Engineer: A tryptophan sits on a strand in the middle of the site on our target, a transposase from Pseudomonadota, possibly just one domain of it. The target sequence is MHPGSRVSAVYLCRAPVDFRKQIDGLAALVEQELTMNPFADALYVFVNRQRTKMKILYWHRNGFCLWQKRLEQQRFAWPTADDAATLCLTLQELEWLLEGFDLWANKPHKTLNYQAVS

The starting design is a 67-residue minibinder: DDDYVYVEIIPVFKLNKKEAKKIKNWEEYFSPIFKYLLKLFFKSSFALAKKKGKKAKIRIRIIVIAN

In silico complex, binder last:
């Protein structure tokens, strides 16, 4: 795993975010609302309320980088569960999310326990 | 629905002036994770457009802010 070996985690912020927040506001959100380290080797993933924009924040060397993807007339799928403030994704799951897959539709395969109960 | 899935990719780097002056090779600053994300954003945009039976119109702009 090449670039993924430098990134220890992908964290998705479940609550939609007001995208008037930019790098400093999103870094503060990670620290203050998510109680996580914005300087960690991690990607922090956000969506706006309309789910038409996704932002990815990460720290690299001596600065933050913020990536934005905007969809026209389409929405990113997003988890609706309210268990935790963040959801940890694999890099493959992040790729699927960016491709427009709904990772949370019908969640038929959550765990081995889920399969054993059926 | 139009003929295009419109995608905007805007990597924004925010550095202080001292750290920006220390960067000797900007290519290294845009290296593994940056290149990975760039590929991921392009690939995923084309995949999304294909799923919708559309073409992808992708704009990329790289912004560096030194404060």
């Amino acid at each position: 795993m090449h670039p993924g070996s430098r990134v220890s985690a992908v964290y998705l912020c479940r609550a939609p975010v007001d995208f008037r927040k930019q790098i400093d506001g999103l870094a503060a959100l990670v620290e203050q609302e998510l109680t996580m380290n914005p300087f960690a080797d991690a990607l922090y993933v956000f969506v706006n309320r309309q789910r038409t924009k996704m932002k990815i924040l990460y720290w690299h060397r001596n600065g933050f980088c913020l990536w934005q993807k905007r969809l026209e007339q389409q929405r990113f799928a997003w988890p609706t569960a309210d268990d935790a403030a963040t959801l940890c994704l694999t890099l493959q799951e992040l790729e699927w999310l960016l491709e427009g897959f709904d990772l949370w539709a019908n969640k038929p395969h959550k765990t081995l326990n889920y399969q054993a109960v059926s | 629905d139009d003929d295009y899935v419109y995608v905007e990719i805007i990597p924004v780097f925010k550095l202080n002036k001292k750290e920006a002056k220390k960067i000797k090779n900007w290519e290294e600053y845009f290296s593994p994770i940056f290149k990975y994300l760039l590929k991921l954003f392009f690939k995923s945009s084309f995949a999304l457009a294909k799923k919708k039976g559309k073409k992808a119109k992708i704009r990329i702009r790289i912004i560096v802010i030194a404060n």

How do they meet?

Analyst: The binder's first strand runs along the target strand bearing that tryptophan, W67, while its second helix covers W67 and reaches toward target L98 and E99. All structures and binding effects here are computed, not measured, and may be mistaken.

Engineer: Binder S44, in the second helix, hydrogen-bonds to target K69 and rests against L98 and E99. Is predicted binding preserved, improved or reduced following S44T?

Analyst: Improved, so this variant becomes the current lead. Threonine keeps the bond to K69 and also contacts target E95. Its extra methyl probably fills space without sacrificing the hydroxyl.

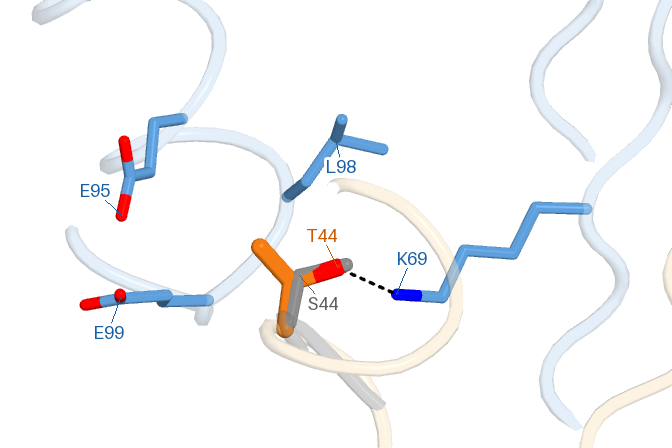
S44T beside target K69, E95, L98 and E99, with the old side chain gray, the new one orange and the target's residues blue. Here and below, any dashes link polar atoms that lie close in one sampled model; only those that persist from model to model count as bonds in the text.

Engineer: In the same helix, binder F34 lies against target W67. Is the predicted effect of F34M on affinity positive, negative or null?

Analyst: Negative. Methionine reaches target Y58 and H60 as well as W67. Elsewhere, binder V12 gains contact with target L66, and binder E19 leaves target N62. A flexible chain may be a poor replacement for the ring, even though it touches more.

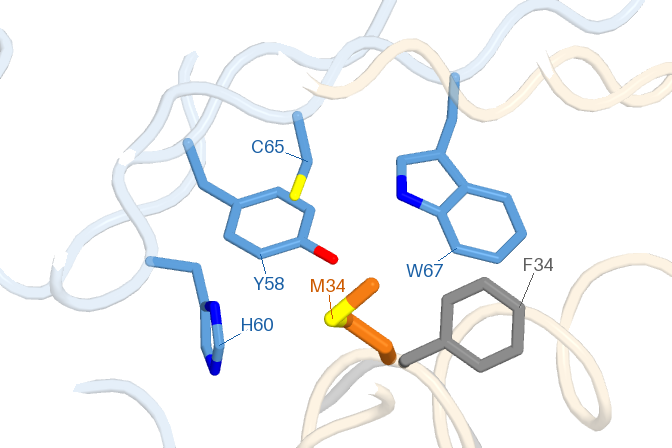
F34M with target Y58, H60, C65 and W67.

Engineer: Binder L37, a turn further along, sits on target Y58 and W67. Tell me whether L37I tends to improve or spoil modelled binding.

Analyst: It seems to do neither, so leucine stays. Isoleucine touches the same rings, which suggests that either hydrophobic shape fits.

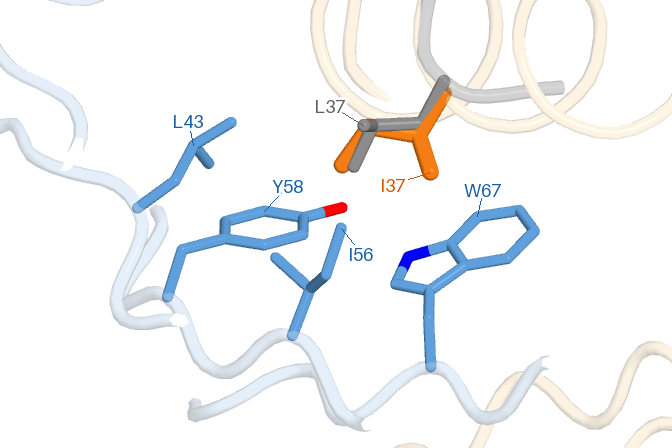
L37I with target L43, I56, Y58 and W67.

Engineer: In the first strand, binder P11 leans on target W67. Does P11G preserve, improve or reduce predicted binding?

Analyst: It improves it, and glycine is carried forward. G11 only grazes target L66 and W67, but binder L37 now meets target L43, and binder I62 meets W67. Proline constrains a strand's backbone, so removing it may let the neighbors settle closer.

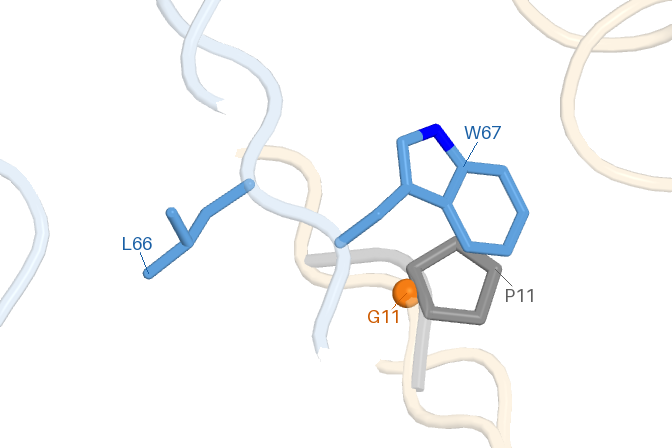
P11G with target L66 and W67.

Engineer: Binder T44 bonds to target K69 and touches E95, L98 and E99. Is the computed effect of T44V positive, negative or null?

Analyst: Strongly negative. The variant has no reliable bound arrangement, so I can't describe its contacts. Valine is shaped like threonine but lacks the hydroxyl that serine and threonine share, which points to the K69 hydrogen bond as important.

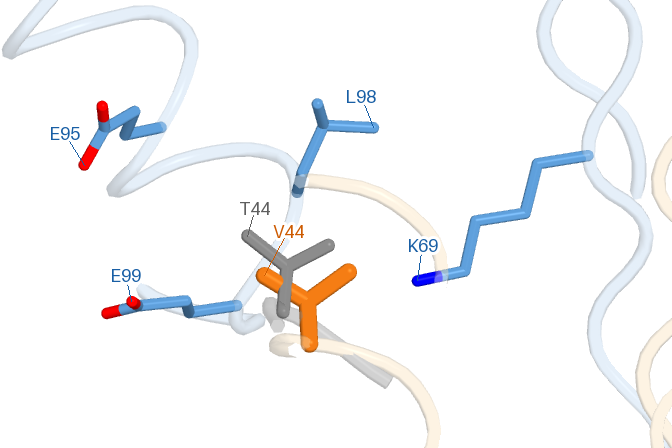
T44V with target K69, E95, L98 and E99.

Engineer: Binder V7, in the first strand, also rests against target K69. Would V7E be expected to improve or spoil binding?

Analyst: To spoil it, even though glutamate forms a salt bridge with K69. That may not repay the cost of shedding water and losing valine, which suits a strand better.

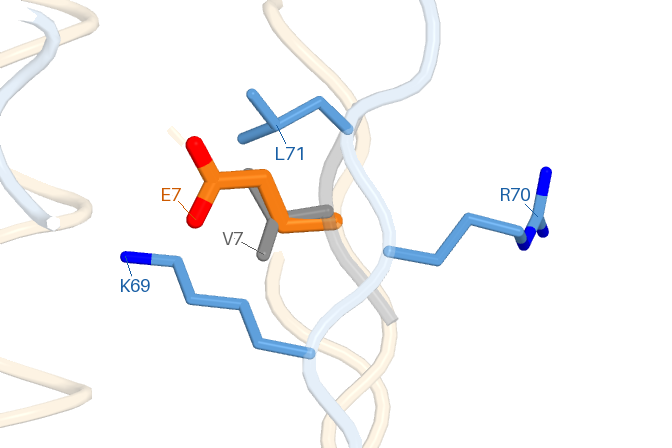
V7E with target K69, R70 and L71.

Engineer: Binder Y36, in the second helix, has no consistent target contact in the current lead. Following Y36N, is predicted binding preserved, improved or reduced?

Analyst: Preserved, and tyrosine stays. Asparagine touches target P3, while binder L37 loses contact with W67. The changes may offset each other.

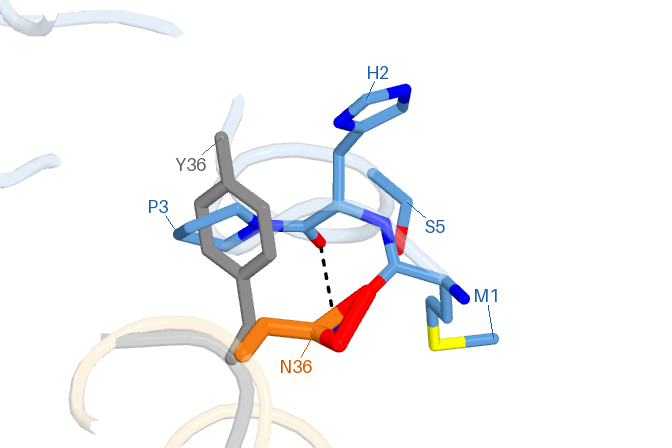
Y36N with target M1, H2, P3 and S5.

Engineer: The backbone of binder I10, in the first strand, hydrogen-bonds to that of target Q68. Is I10S positive, negative or null for predicted affinity?

Analyst: Negative. Serine's backbone pairs with target L66 instead, and binder K14 loses contact with target I23. The strand appears to slip, perhaps because isoleucine helps hold it in place.

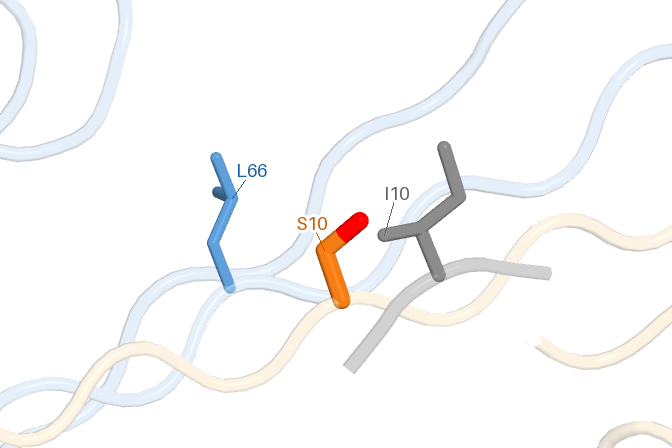
I10S with target L66, the old binder overlaid on the new pose.

Engineer: Take the same I10, paired with target Q68. Does I10T tend to improve or spoil modelled binding?

Analyst: It tends to spoil it. Threonine keeps the backbone bond to Q68 and, like isoleucine, branches at the beta carbon. Branching alone apparently isn't enough, so hydrophobic bulk may matter.

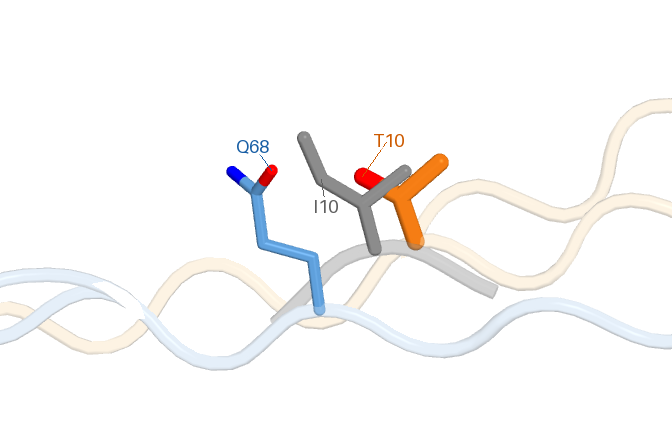
I10T with target Q68.

Engineer: And with I10M at that Q68 pairing, is predicted binding preserved, improved or reduced?

Analyst: Reduced, so I10 stays. The backbone bond again survives, so the contacts don't explain the loss. Taking serine, threonine and methionine together, I infer that this position prefers a side chain that is both hydrophobic and beta-branched.

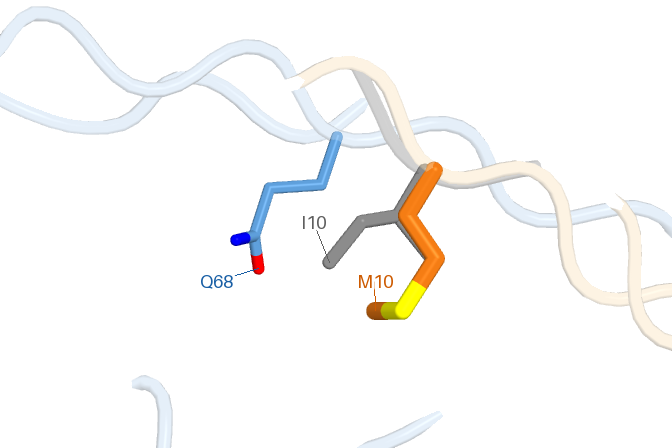
I10M with target Q68.

Engineer: Further along that strand, binder V12 makes a backbone hydrogen bond with target L66. Is the expected effect of V12I positive, negative or null?

Analyst: Positive, making this variant the current lead. The L66 bond remains, and binder P32 gains contact with target R6. Isoleucine adds hydrophobic bulk while still favoring a strand, which may help, though its own contacts show no clear cause.

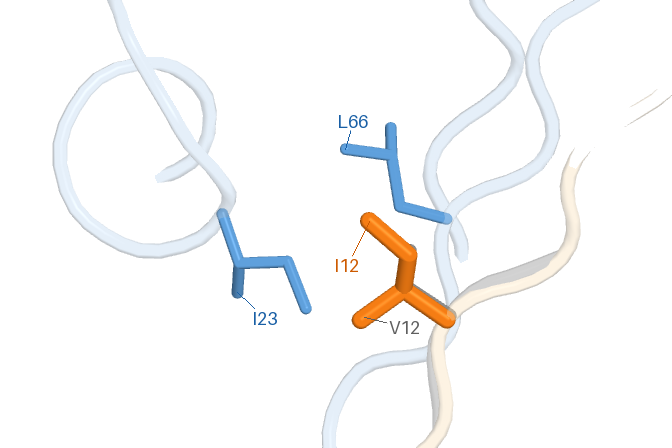
V12I with target I23 and L66.

Engineer: In this lead, binder Y36 lies against target G4 and L91. Tell me whether Y36Q is predicted to improve or spoil binding.

Analyst: To spoil it. Glutamine finds no lasting partner, and binder P32 leaves target R6, although binder K52 reaches target Q74. Losing the ring's packing may matter here. Asparagine was tolerated, but in a lead where tyrosine had no stable contact to lose.

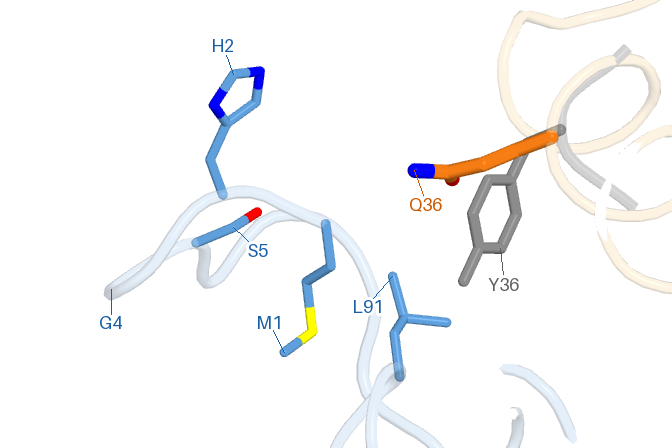
Y36Q with target M1, H2, G4, S5 and L91.

Engineer: Binder Y4, early in the first strand, only brushes target Q73. Does Y4F leave computed binding preserved, improved or reduced?

Analyst: Reduced. F4 makes a hydrogen bond to Q73 through its backbone, and binder P32 leaves target R6. These contacts don't reveal why removing the hydroxyl should hurt.

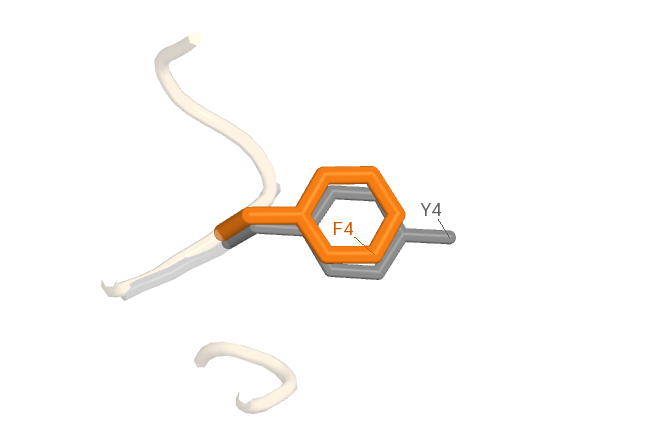
Y4F, with no target residue close enough to be drawn.

Engineer: Binder K51, late in the second helix, forms a salt bridge with target E99. Is K51R positive, negative or null for predicted affinity?

Analyst: Null, so lysine stays. Arginine instead hydrogen-bonds to the backbone of target E99 and G100. Binder Y6 gains contact with target Q73, while binder P32 loses R6. It looks like an even trade of polar interactions.

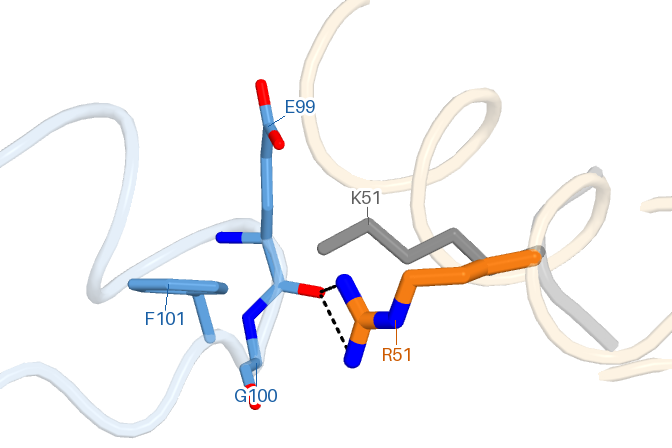
K51R with target E99, G100 and F101.

Engineer: Binder F34 still lies against target W67. Does F34E tend to improve or spoil modelled binding?

Analyst: It tends to improve it, and this variant becomes the current lead. Glutamate contacts target W67 and Y58 and hydrogen-bonds to Y58, while binder S31 gains a hydrogen bond to target H60. That comes despite binder P32 leaving R6 and binder L37 leaving W67. Methionine also reached Y58 but without a hydrogen bond, so the polar pairing is the likely advantage, although that variant came from an earlier lead.

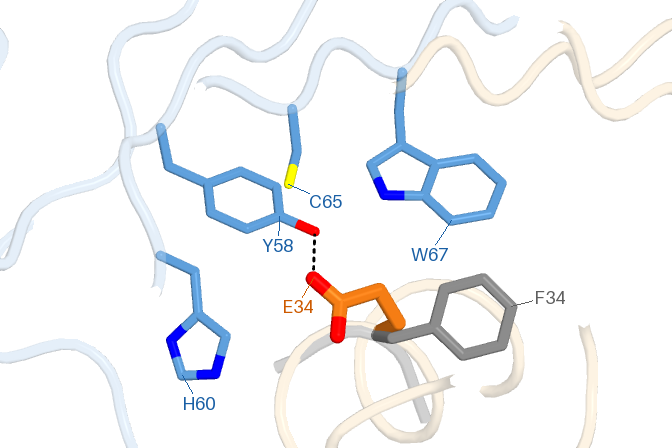
F34E with target Y58, H60, C65 and W67.

Engineer: With E34 in place, binder K51 only skims target E99 and F101. Is predicted binding preserved, improved or reduced following K51R here?

Analyst: Preserved, and lysine again stays. Arginine bonds to the E99 backbone and rests on F101, and binder Y36 meets target H2. These contacts at the rim seem to add little.

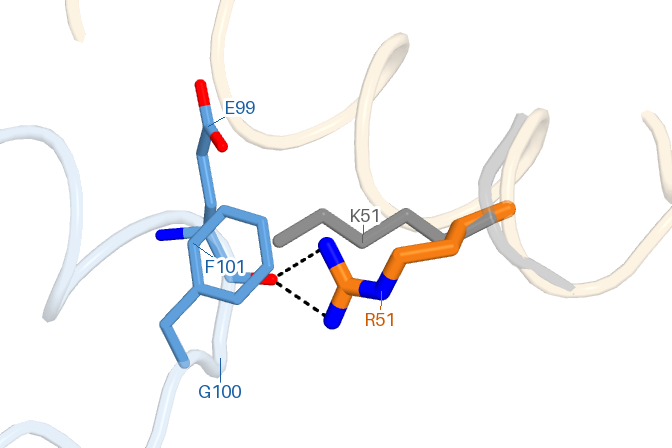
K51R in the E34 design, with target E99, G100 and F101.

Engineer: Which design comes out best overall?

Analyst: The one carrying S44T, P11G, V12I and F34E. It is predicted to bind far better than the start, with a confidently modelled interface. Its sequence is DDDYVYVEIIGIFKLNKKEAKKIKNWEEYFSPIEKYLLKLFFKTSFALAKKKGKKAKIRIRIIVIAN

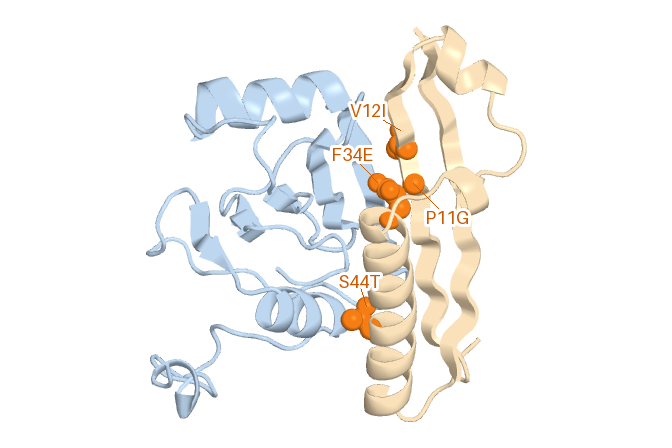
The whole final complex, with the target pale blue, the binder pale orange and the side chains that differ from the start as orange spheres.

Engineer: So what does this target want from a binder?

Analyst: The predictions favor a strand paired along the target's own, with backbone bonds from binder Y6, E8, I10, I12 and K14 to target E72, R70, Q68, L66 and F64. They favor isoleucine at binder positions 10 and 12, glycine over proline at 11, and valine over glutamate at 7.

In the best model, hydrophobic binder residues I9, F13, L38, F41 and I62 surround target W67, while L40 and L48 cover target L98 and L71. Salt bridges join binder E8, K14 and K43 to target R70, D24 and E95. Apart from isoleucine being tolerated at nearby position 37, this hydrophobic cluster and these bridges are untested by substitution.

In the helix, the predictions favor a small hydroxyl side chain at binder position 44 for target K69, with threonine ahead of serine, and glutamate at 34 for target Y58. Lysine and arginine do about equally well at 51. Above all, they argue against removing the hydroxyl at 44. They also disfavor serine, threonine or methionine at 10, methionine at 34, glutamine at 36 and phenylalanine at 4, and they show that an added contact, even a salt bridge, need not improve expected binding.